Designing a minibinder for a Caudoviricetes virion structural protein

The target was a virion structural protein from unclassified Caudoviricetes.

Target sequence: MAHKSLEEIIDICKRQGVAFEASADFSGAQEIAGGESSKVIFITGSKPVIFYSRRLSFSGVGVNAYIYRDPDYTGGSASIDINNANDINPQTELSSFISGATVTDDGILTRAPVYVYGNESIQGKGSVLEVIDDPQLMLPNSTYVFVLENRDTNNPQDIASIVQWCEPDKIPGLVLDENGAFSSYTGELLLY

Starting binder sequence: SEELEKKVRERLEEVKENAEENGLSKRQFSYDVADAYMQFAYKTNDEEDIELIQRVVREFIASQ

Predicted starting complex, target first:
């Protein structure tokens, strides 16, 4: 059995130069208005993606986080920089982001939303709350939208997000058949 | 445990229902099943839990 923990898989990806990080900051002039959401498009390349961490910070009562697949959108630009976790042998990411797009249909919700509640206290302007999502396997050659919804219907919030993912050639312990179906978990079900 | 098995089965049923409601392709469905497996199996090193998750997922796939 070729099972590995998430930590082992991430460590392997980092050593191979295929672990990446990106951030978005919706503060100041870019703050998220009351009752509004930010939407950032994420496009995967030819490899599967393991999305293994999302950290949120916010200034007010909280944020709801959603990940959808197959959105309808127009416009936007590739203004989000992607960093590599490996300074010695970095590989080029295959995924990309589009920010500032107009999303007319979010698509299909891929996971239960993450609801993050803040403190109503005015203490801690600049306070940071980290929320780590469960790992998510994303399809290659696919489009996702990351939605951050301001939980305050009346007041703006500064909201920032840091996301981490990897682009492995193989996912240990996971095999899909020619139709992309799981047929067995034995060594024959491994993607790699 | 019975609690873990129940959670895995419930998640797999949610994946199946979502695939049917949205007309997902076989490939999309398979990745969503693999994602459900990852959600449980890759967060633990407990061999008994891993074997349980693997069995439940295998049984689910065989029933499709």
């Amino acid at each position: 059995m070729a099972h590995k923990s998430l930590e082992e898989i991430i460590d392997i990806c980092k050593r191979q130069g295929v672990a990446f990080e990106a951030s978005a900051d919706f503060s100041g002039a870019q703050e998220i208005a009351g009752g509004e959401s930010s939407k950032v498009i994420f496009i995967t390349g030819s490899k599967p993606v393991i999305f293994y961490s999302r950290r949120l910070s916010f200034s007010g009562v909280g944020v709801n986080a959603y990940i959808y697949r197959d959105p309808d959108y127009t416009g936007g630009s590739a203004s989000i920089d992607i960093n590599n976790a490996n300074d010695i042998n970095p590989q080029t990411e295959l995924s990309s982001f589009i920010s500032g797009a107009t999303v007319t249909d979010d698509g299909i919700l891929t996971r239960a939303p993450v609801y993050v509640y803040g403190n109503e206290s005015i203490q801690g302007k600049g306070s940071v709350l980290e929320v780590i999502d469960d790992p998510q396997l994303m399809l290659p050659n696919s489009t996702y939208v990351f939605v951050l919804e301001n939980r305050d219907t009346n007041n703006p919030q500064d909201i920032a997000s840091i996301v981490q993912w990897c682009e492995p050639d193989k996912i240990p312990g996971l095999v899909l058949d020619e139709n992309g179906a799981f047929s067995s978990y034995t060594g024959e079900l491994l993607l790699y | 445990s019975e609690e873990l098995e129940k959670k895995v089965r419930e998640r797999l049923e949610e994946v199946k229902e979502n695939a049917e409601e949205n007309g997902l392709s076989k490939r999309q469905f398979s990745y969503d099943v693999a994602d459900a497996y990852m959600q449980f199996a890759y967060k633990t090193n407990d061999e008994e839990d891993i074997e349980l998750i693997q069995r439940v997922v295998r049984e689910f796939i065989a029933s499709q």

All structures and binding outcomes described here were predicted by computation, not measured.

Variant 1. With isoleucine in place of Ala34, methionine in place of Tyr37 and aspartate in place of Lys43, the binder's predicted engagement fell far below the starting design's. Ala34 and Tyr37 had rested against target Leu174 and Phe182, and Lys43 had paired with target Asp134. No reliable complex emerged; crowding, lost aromatic contact or repulsion between aspartates could each have contributed.

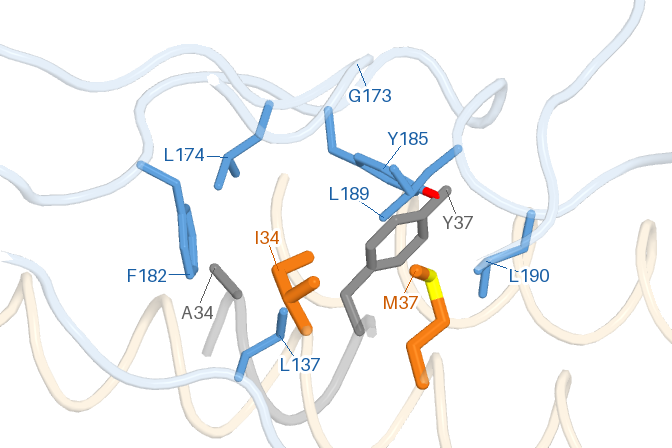
Isoleucine in place of Ala34 and methionine in place of Tyr37 near target Leu174 and Phe182, with old side chains gray, new ones orange and target residues blue. Here and below, any dashes link polar atoms that lie close in one sampled model; the text counts only contacts that most of the models share.

Variant 2. With asparagine in place of Gln28, tyrosine in place of Asp35, glutamine in place of Tyr37 and isoleucine in place of Gln54, binding was expected to be much poorer than at the start. The binder's placement became uncertain, perhaps because Asp35's salt bridge to target Arg111 and Tyr37's ring were both removed.

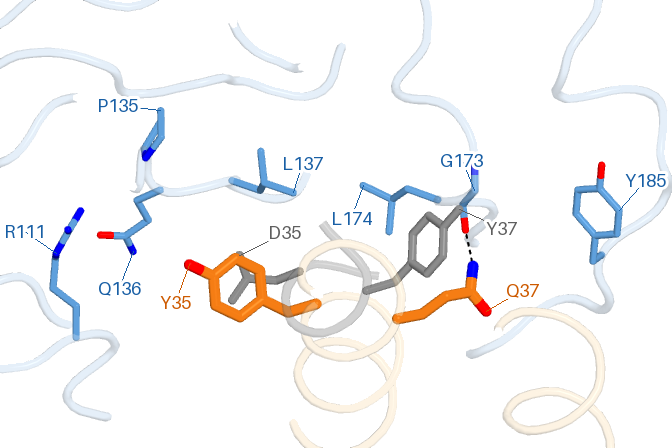
Tyrosine in place of Asp35 and glutamine in place of Tyr37, with target Arg111 and Tyr185.

Variant 3. Lysine in place of Tyr37, glycine in place of Asn45 and lysine in place of Ile61 were computed against the start; the outcome was strongly negative, without a dependable bound structure. Of the three, only Tyr37 had made substantial contact, with target Leu174, Phe182 and Tyr185. That hydrophobic patch probably suited a charge poorly.

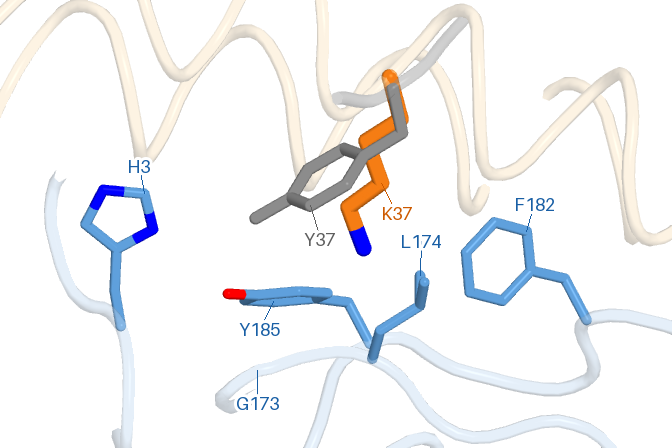
Lysine in place of Tyr37, overlaid on the earlier pose beside target Leu174, Phe182 and Tyr185.

Variant 4. After asparagine in place of Arg11, leucine in place of Met38 and glutamate in place of Ala41, modelled binding was sharply reduced and the pose unresolved. Met38 had lain against target Ile50, Pro135 and Leu137. Ala41's backbone had hydrogen-bonded to target His3, an approach possibly too close for glutamate.

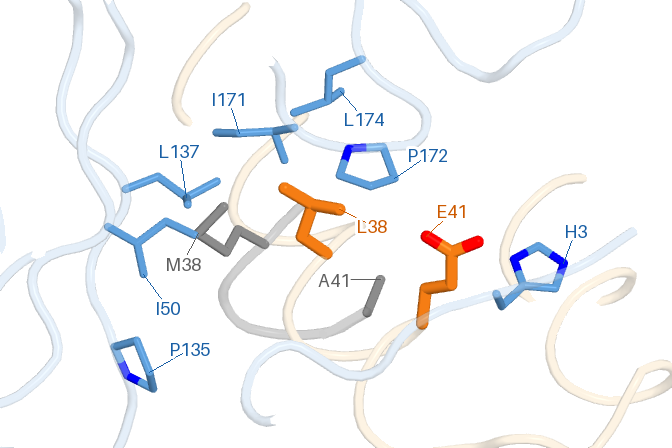
Leucine in place of Met38 and glutamate in place of Ala41, with target His3 and Leu137.

Variant 5. With phenylalanine in place of Lys26, glutamine in place of Met38 and glutamate in place of Ala41, predicted affinity fell steeply, leaving no credible complex. Lys26 had made no lasting target contact, so added polarity at binder positions 38 and 41 seemed the likelier cause.

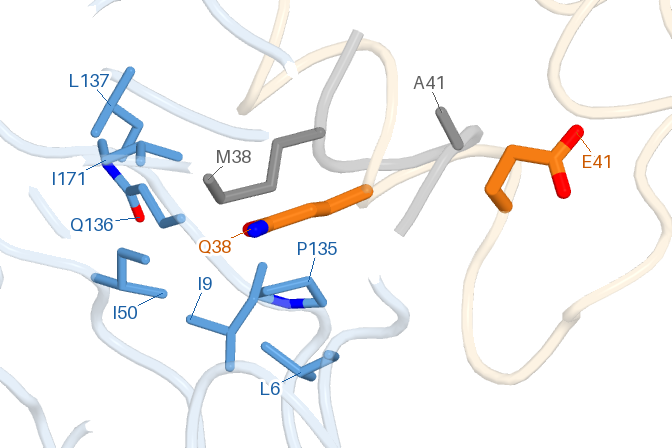
Glutamine in place of Met38 and glutamate in place of Ala41, overlaid on the earlier pose near target Pro135 and Leu137.

Variant 6. Histidine in place of Asn22 and tryptophan in place of both Tyr31 and Tyr42 were predicted to leave the binder holding more tightly. His22 still touched target Ile108. Trp31 kept target Leu137, Leu139 and Pro140 and added Pro48, Met138 and Leu176. Trp42 gave up tyrosine's hydrogen bonds but reached target Pro135 and Ile50, the latter no longer touched by binder Met38. Binder Arg27 gained a hydrogen bond to target Pro140's backbone. The larger rings plausibly filled both hydrophobic patches better, though no mutation was isolated. This became the best design so far.

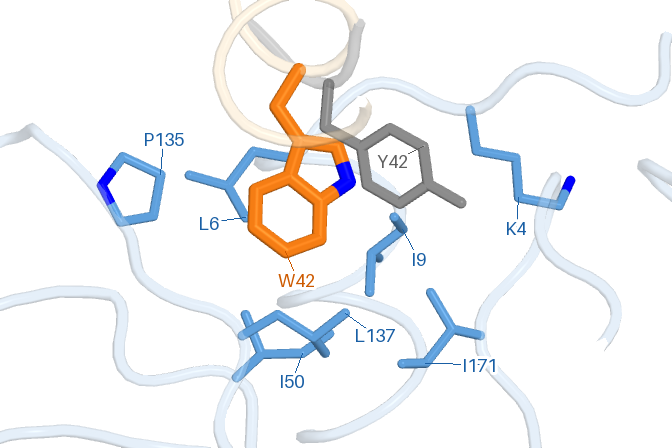
Tryptophan in place of Tyr42, among target Leu6, Ile9, Ile50 and Pro135.

Variant 7. When the binder took on serine in place of both Glu2 and Asn45 and leucine in place of its Ile50, predicted engagement was preserved. Leucine met target His3 as isoleucine had, and neither serine made a persistent contact. The mutations were not kept.

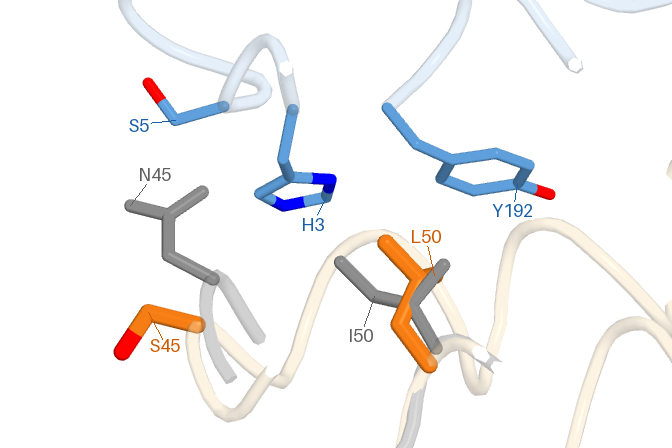
Leucine in place of binder Ile50 and serine in place of Asn45, near target His3 and Ser5.

Variant 8. With glycine in place of Arg11, methionine in place of both Gln39 and Ala62, and arginine in place of Trp42, binding was expected to be far poorer. No trustworthy pose remained. Arginine presumably suited target Leu6, Ile9 and Ile50 less than tryptophan had, and glycine may have loosened the binder's first helix.

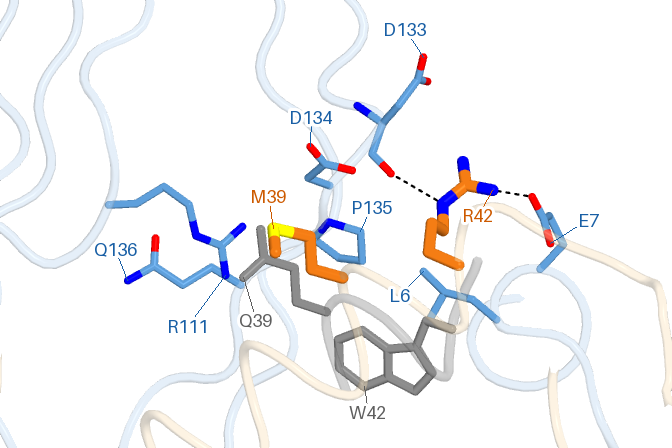
Arginine in place of Trp42 and methionine in place of Gln39, with target Leu6, Arg111 and Pro135.

Variant 9. Tyrosine in place of both Trp31 and Trp42, leucine in place of binder Ile50 and methionine in place of Arg58 were computed against the best design so far; the outcome was negative. Tyr31 lost target Pro48, Met138 and Leu176, while Tyr42 lost target Ile50 and Pro135. Despite a few new contacts, this pointed to the value of one or both tryptophans.

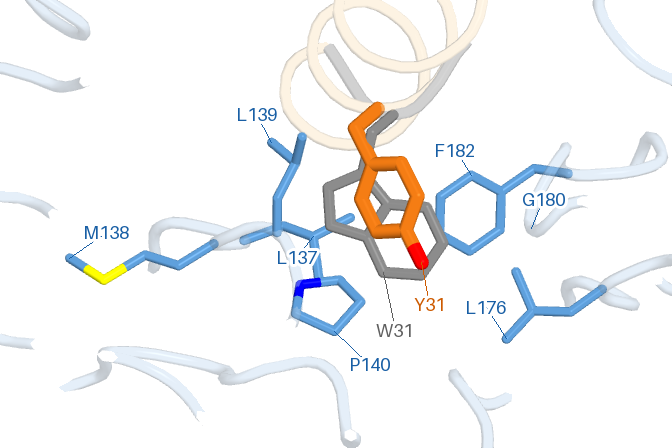
Tyrosine in place of Trp31, beside target Leu137, Leu139, Pro140 and Leu176.

Variant 10. After lysine in place of Arg27, glutamate in place of Gln28 and proline in place of Val33, modelled binding was greatly reduced and the placement doubtful. Arg27 and Gln28 had hydrogen-bonded to target Pro140 and Asp70, respectively. Glutamate may have repelled that aspartate, and proline probably distorted the helix where Val33 had met target Phe182.

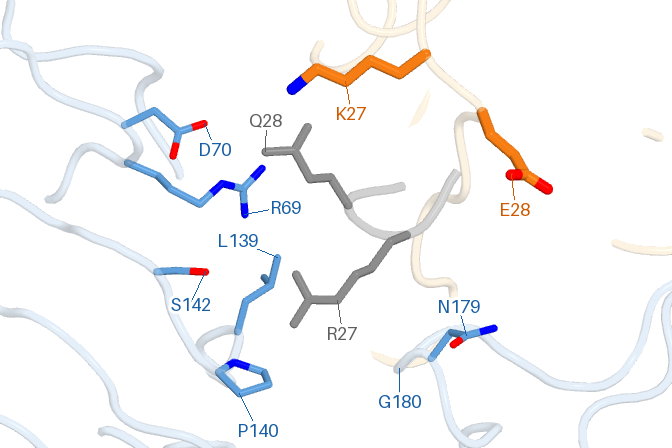
Lysine in place of Arg27 and glutamate in place of Gln28, overlaid on the earlier pose near target Asp70 and Pro140.

Variant 11. Once the binder took on phenylalanine in place of Arg27, leucine in place of Trp31 and methionine in place of Trp42, predicted engagement was severely impaired, with no convincing complex. Leucine and methionine, although hydrophobic, probably could not cover the surface that the broad tryptophan rings had.

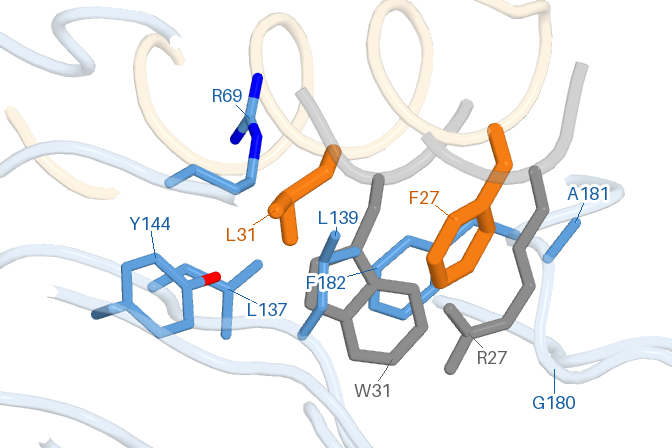
Leucine in place of Trp31 and phenylalanine in place of Arg27, with target Leu137, Leu139 and Gly180.

Variant 12. With leucine in place of Arg27, alanine in place of Gln28 and valine in place of Ala34, binding was expected to be much poorer, and the pose was unreliable. Two hydrogen-bonding side chains were gone, and branched valine may have crowded target Leu174 and Phe182 where alanine had fitted.

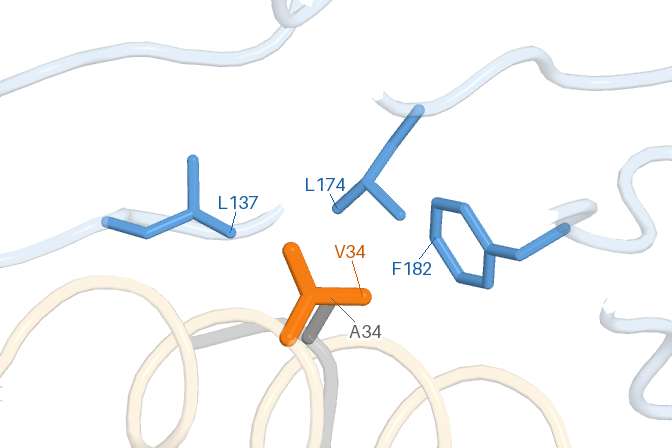
Valine in place of Ala34, beside target Leu137, Leu174 and Phe182.

Variant 13. Valine in place of Asn18, aspartate in place of Leu24 and leucine in place of binder Ile50 gave a strongly negative computed outcome and no settled pose. Asn18 and Leu24 had only grazed the target around Ile108, and Leu50 had been tolerated in variant 7, so the contacts did not explain the loss.

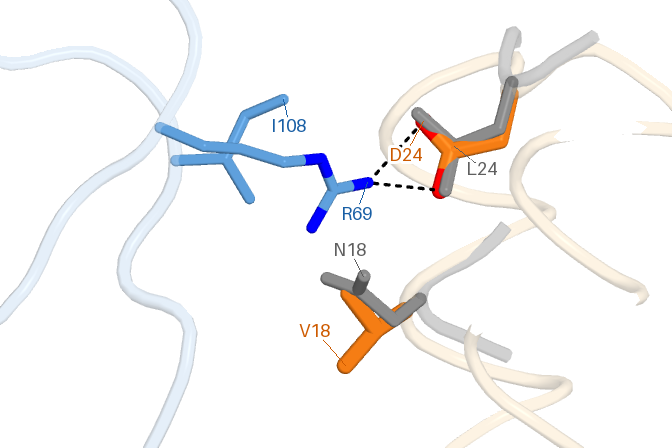
Aspartate in place of Leu24 and valine in place of Asn18, near target Arg69 and Ile108.

Variant 14. After alanine in place of Leu24, glutamine in place of Arg27 and proline in place of Val57, predicted binding was heavily reduced and the binder could not be placed reliably. Val57 had lacked a consistent target contact in the best design so far, but proline could have broken the third helix.

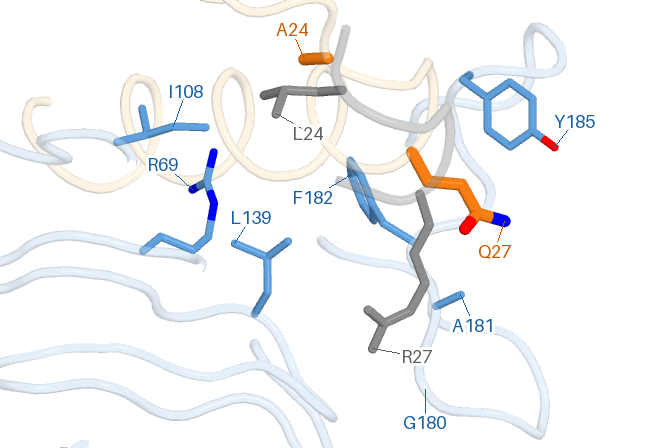
Glutamine in place of Arg27 and alanine in place of Leu24, with target Arg69, Ile108 and Gly180.

Variant 15. With arginine in place of Lys7, glutamine in place of Glu13, threonine in place of Met38 and leucine in place of binder Ile50, predicted affinity rose. Arg7 and Gln13 stayed off the interface, Leu50 kept target His3, and Thr38 only brushed target Leu137, where methionine had packed. Binder Tyr37 gained contact with target Leu174, and binder Gln39 hydrogen-bonded to target Asp134, while binder Arg27 lost its hydrogen bond. The smaller threonine perhaps let its neighbours settle closer. All four mutations were carried forward.

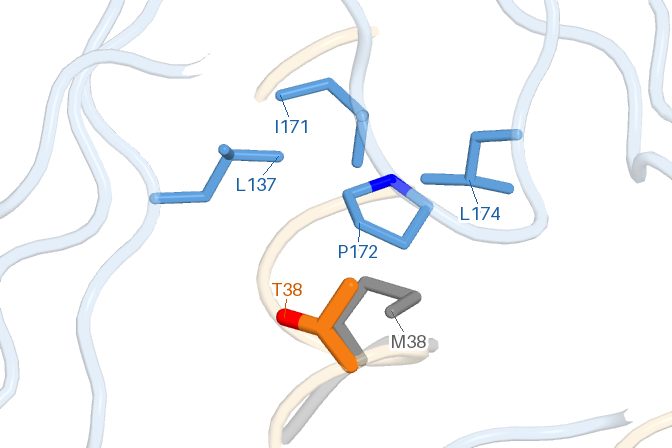
Threonine in place of Met38, near target Leu137 and Leu174.

Variant 16. Methionine in place of Trp31, glutamate in place of Asp32, valine in place of Ala34 and tyrosine in place of Leu50 were predicted to leave the binder holding far less tightly, in no definite pose. Removing Trp31's broad contact, crowding target Phe182 or disturbing Asp32's salt bridge to target Arg69 were all possible causes.

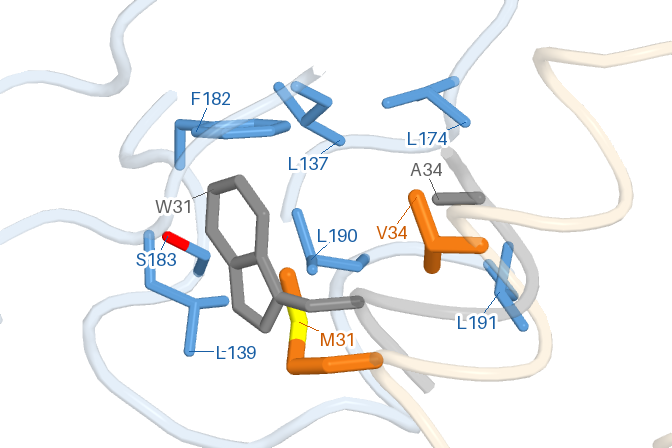
Methionine in place of Trp31 and valine in place of Ala34, with target Leu137, Leu139 and Phe182.

Variant 17. When the binder took on glutamine in place of Ser30, serine in place of Asp35, threonine in place of Ala41 and asparagine in place of Ile61, modelled engagement was greatly impaired. Ser35 and Thr41 retained hydrogen bonds to target Leu137 and His3, respectively. However, the salt bridge to target Arg111 disappeared, as did binder Gln39's bond to target Asp134, and these losses probably mattered.

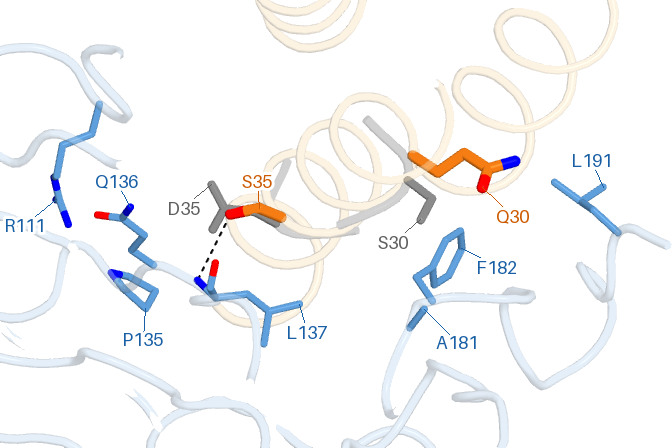
Serine in place of Asp35 and glutamine in place of Ser30, with target Arg111, Leu137 and Phe182.

Variant 18. With asparagine in place of Ser30, serine in place of Ala41 and valine in place of Ile61, binding was expected to be better. Where Ser30 had skimmed the surface, Asn30 hydrogen-bonded to target Asn179's backbone and lay against target Gly180 and Ala181, a plausible source of the gain. Ser41 kept the backbone bond to target His3, and Val61 made no regular contact. Binder Trp42 also gained a hydrogen bond to target Pro172's backbone. All three mutations were kept.

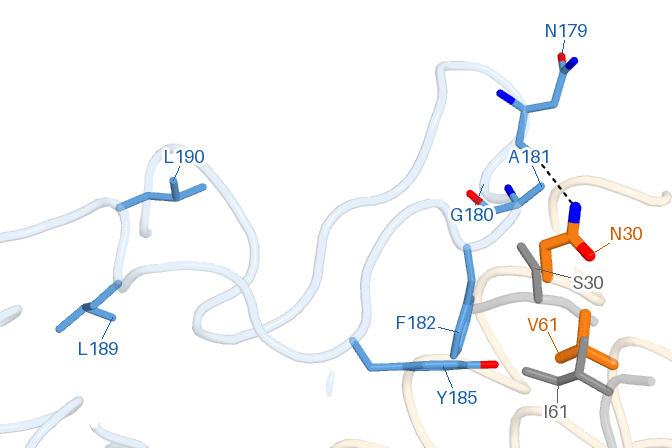
Asparagine in place of Ser30 and valine in place of Ile61, with target Asn179, Gly180, Ala181 and Tyr185.

Variant 18, which also carried the mutations of variants 6 and 15, was the best overall and was predicted to bind far better than the start.

Final binder sequence: SEELEKRVRERLQEVKENAEEHGLSKRQFNWDVADAYTQFSWKTNDEEDLELIQRVVREFVASQ

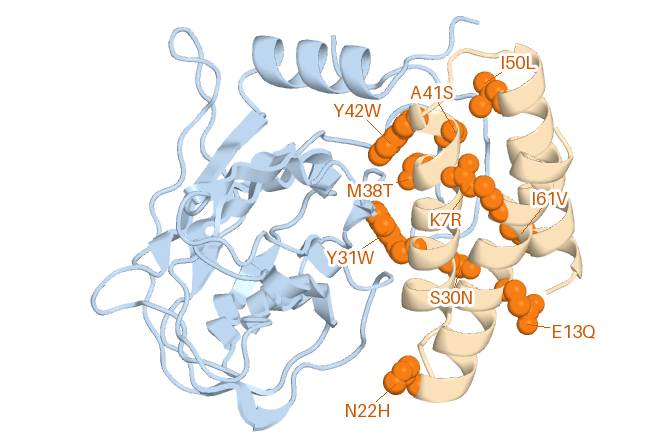
The final complex, with the target pale blue, the binder pale orange and side chains differing from the start as orange spheres.

The predictions favored an interface carried by the binder's second helix. Tryptophan suited binder position 31, against target Leu137, Leu139 and Pro140, and position 42, against target Leu6, Ile9 and Ile50. Between them, the binder's small Ala34 and aromatic Tyr37 covered target Phe182. Binder Asp32, Asp35 and Lys43 complemented the charges of target Arg69, Arg111 and Asp134, while amides at binder positions 28, 30 and 39 supplied hydrogen bonds. Compact threonine and serine fitted at 38 and 41.

The predictions disfavored variants with smaller or charged replacements for the tryptophans, branched residues at 34, no aspartate at 35, no ring at 37, anything larger than serine at 41, or proline within a helix. Because mutations always came in groups, each of these preferences remained an inference.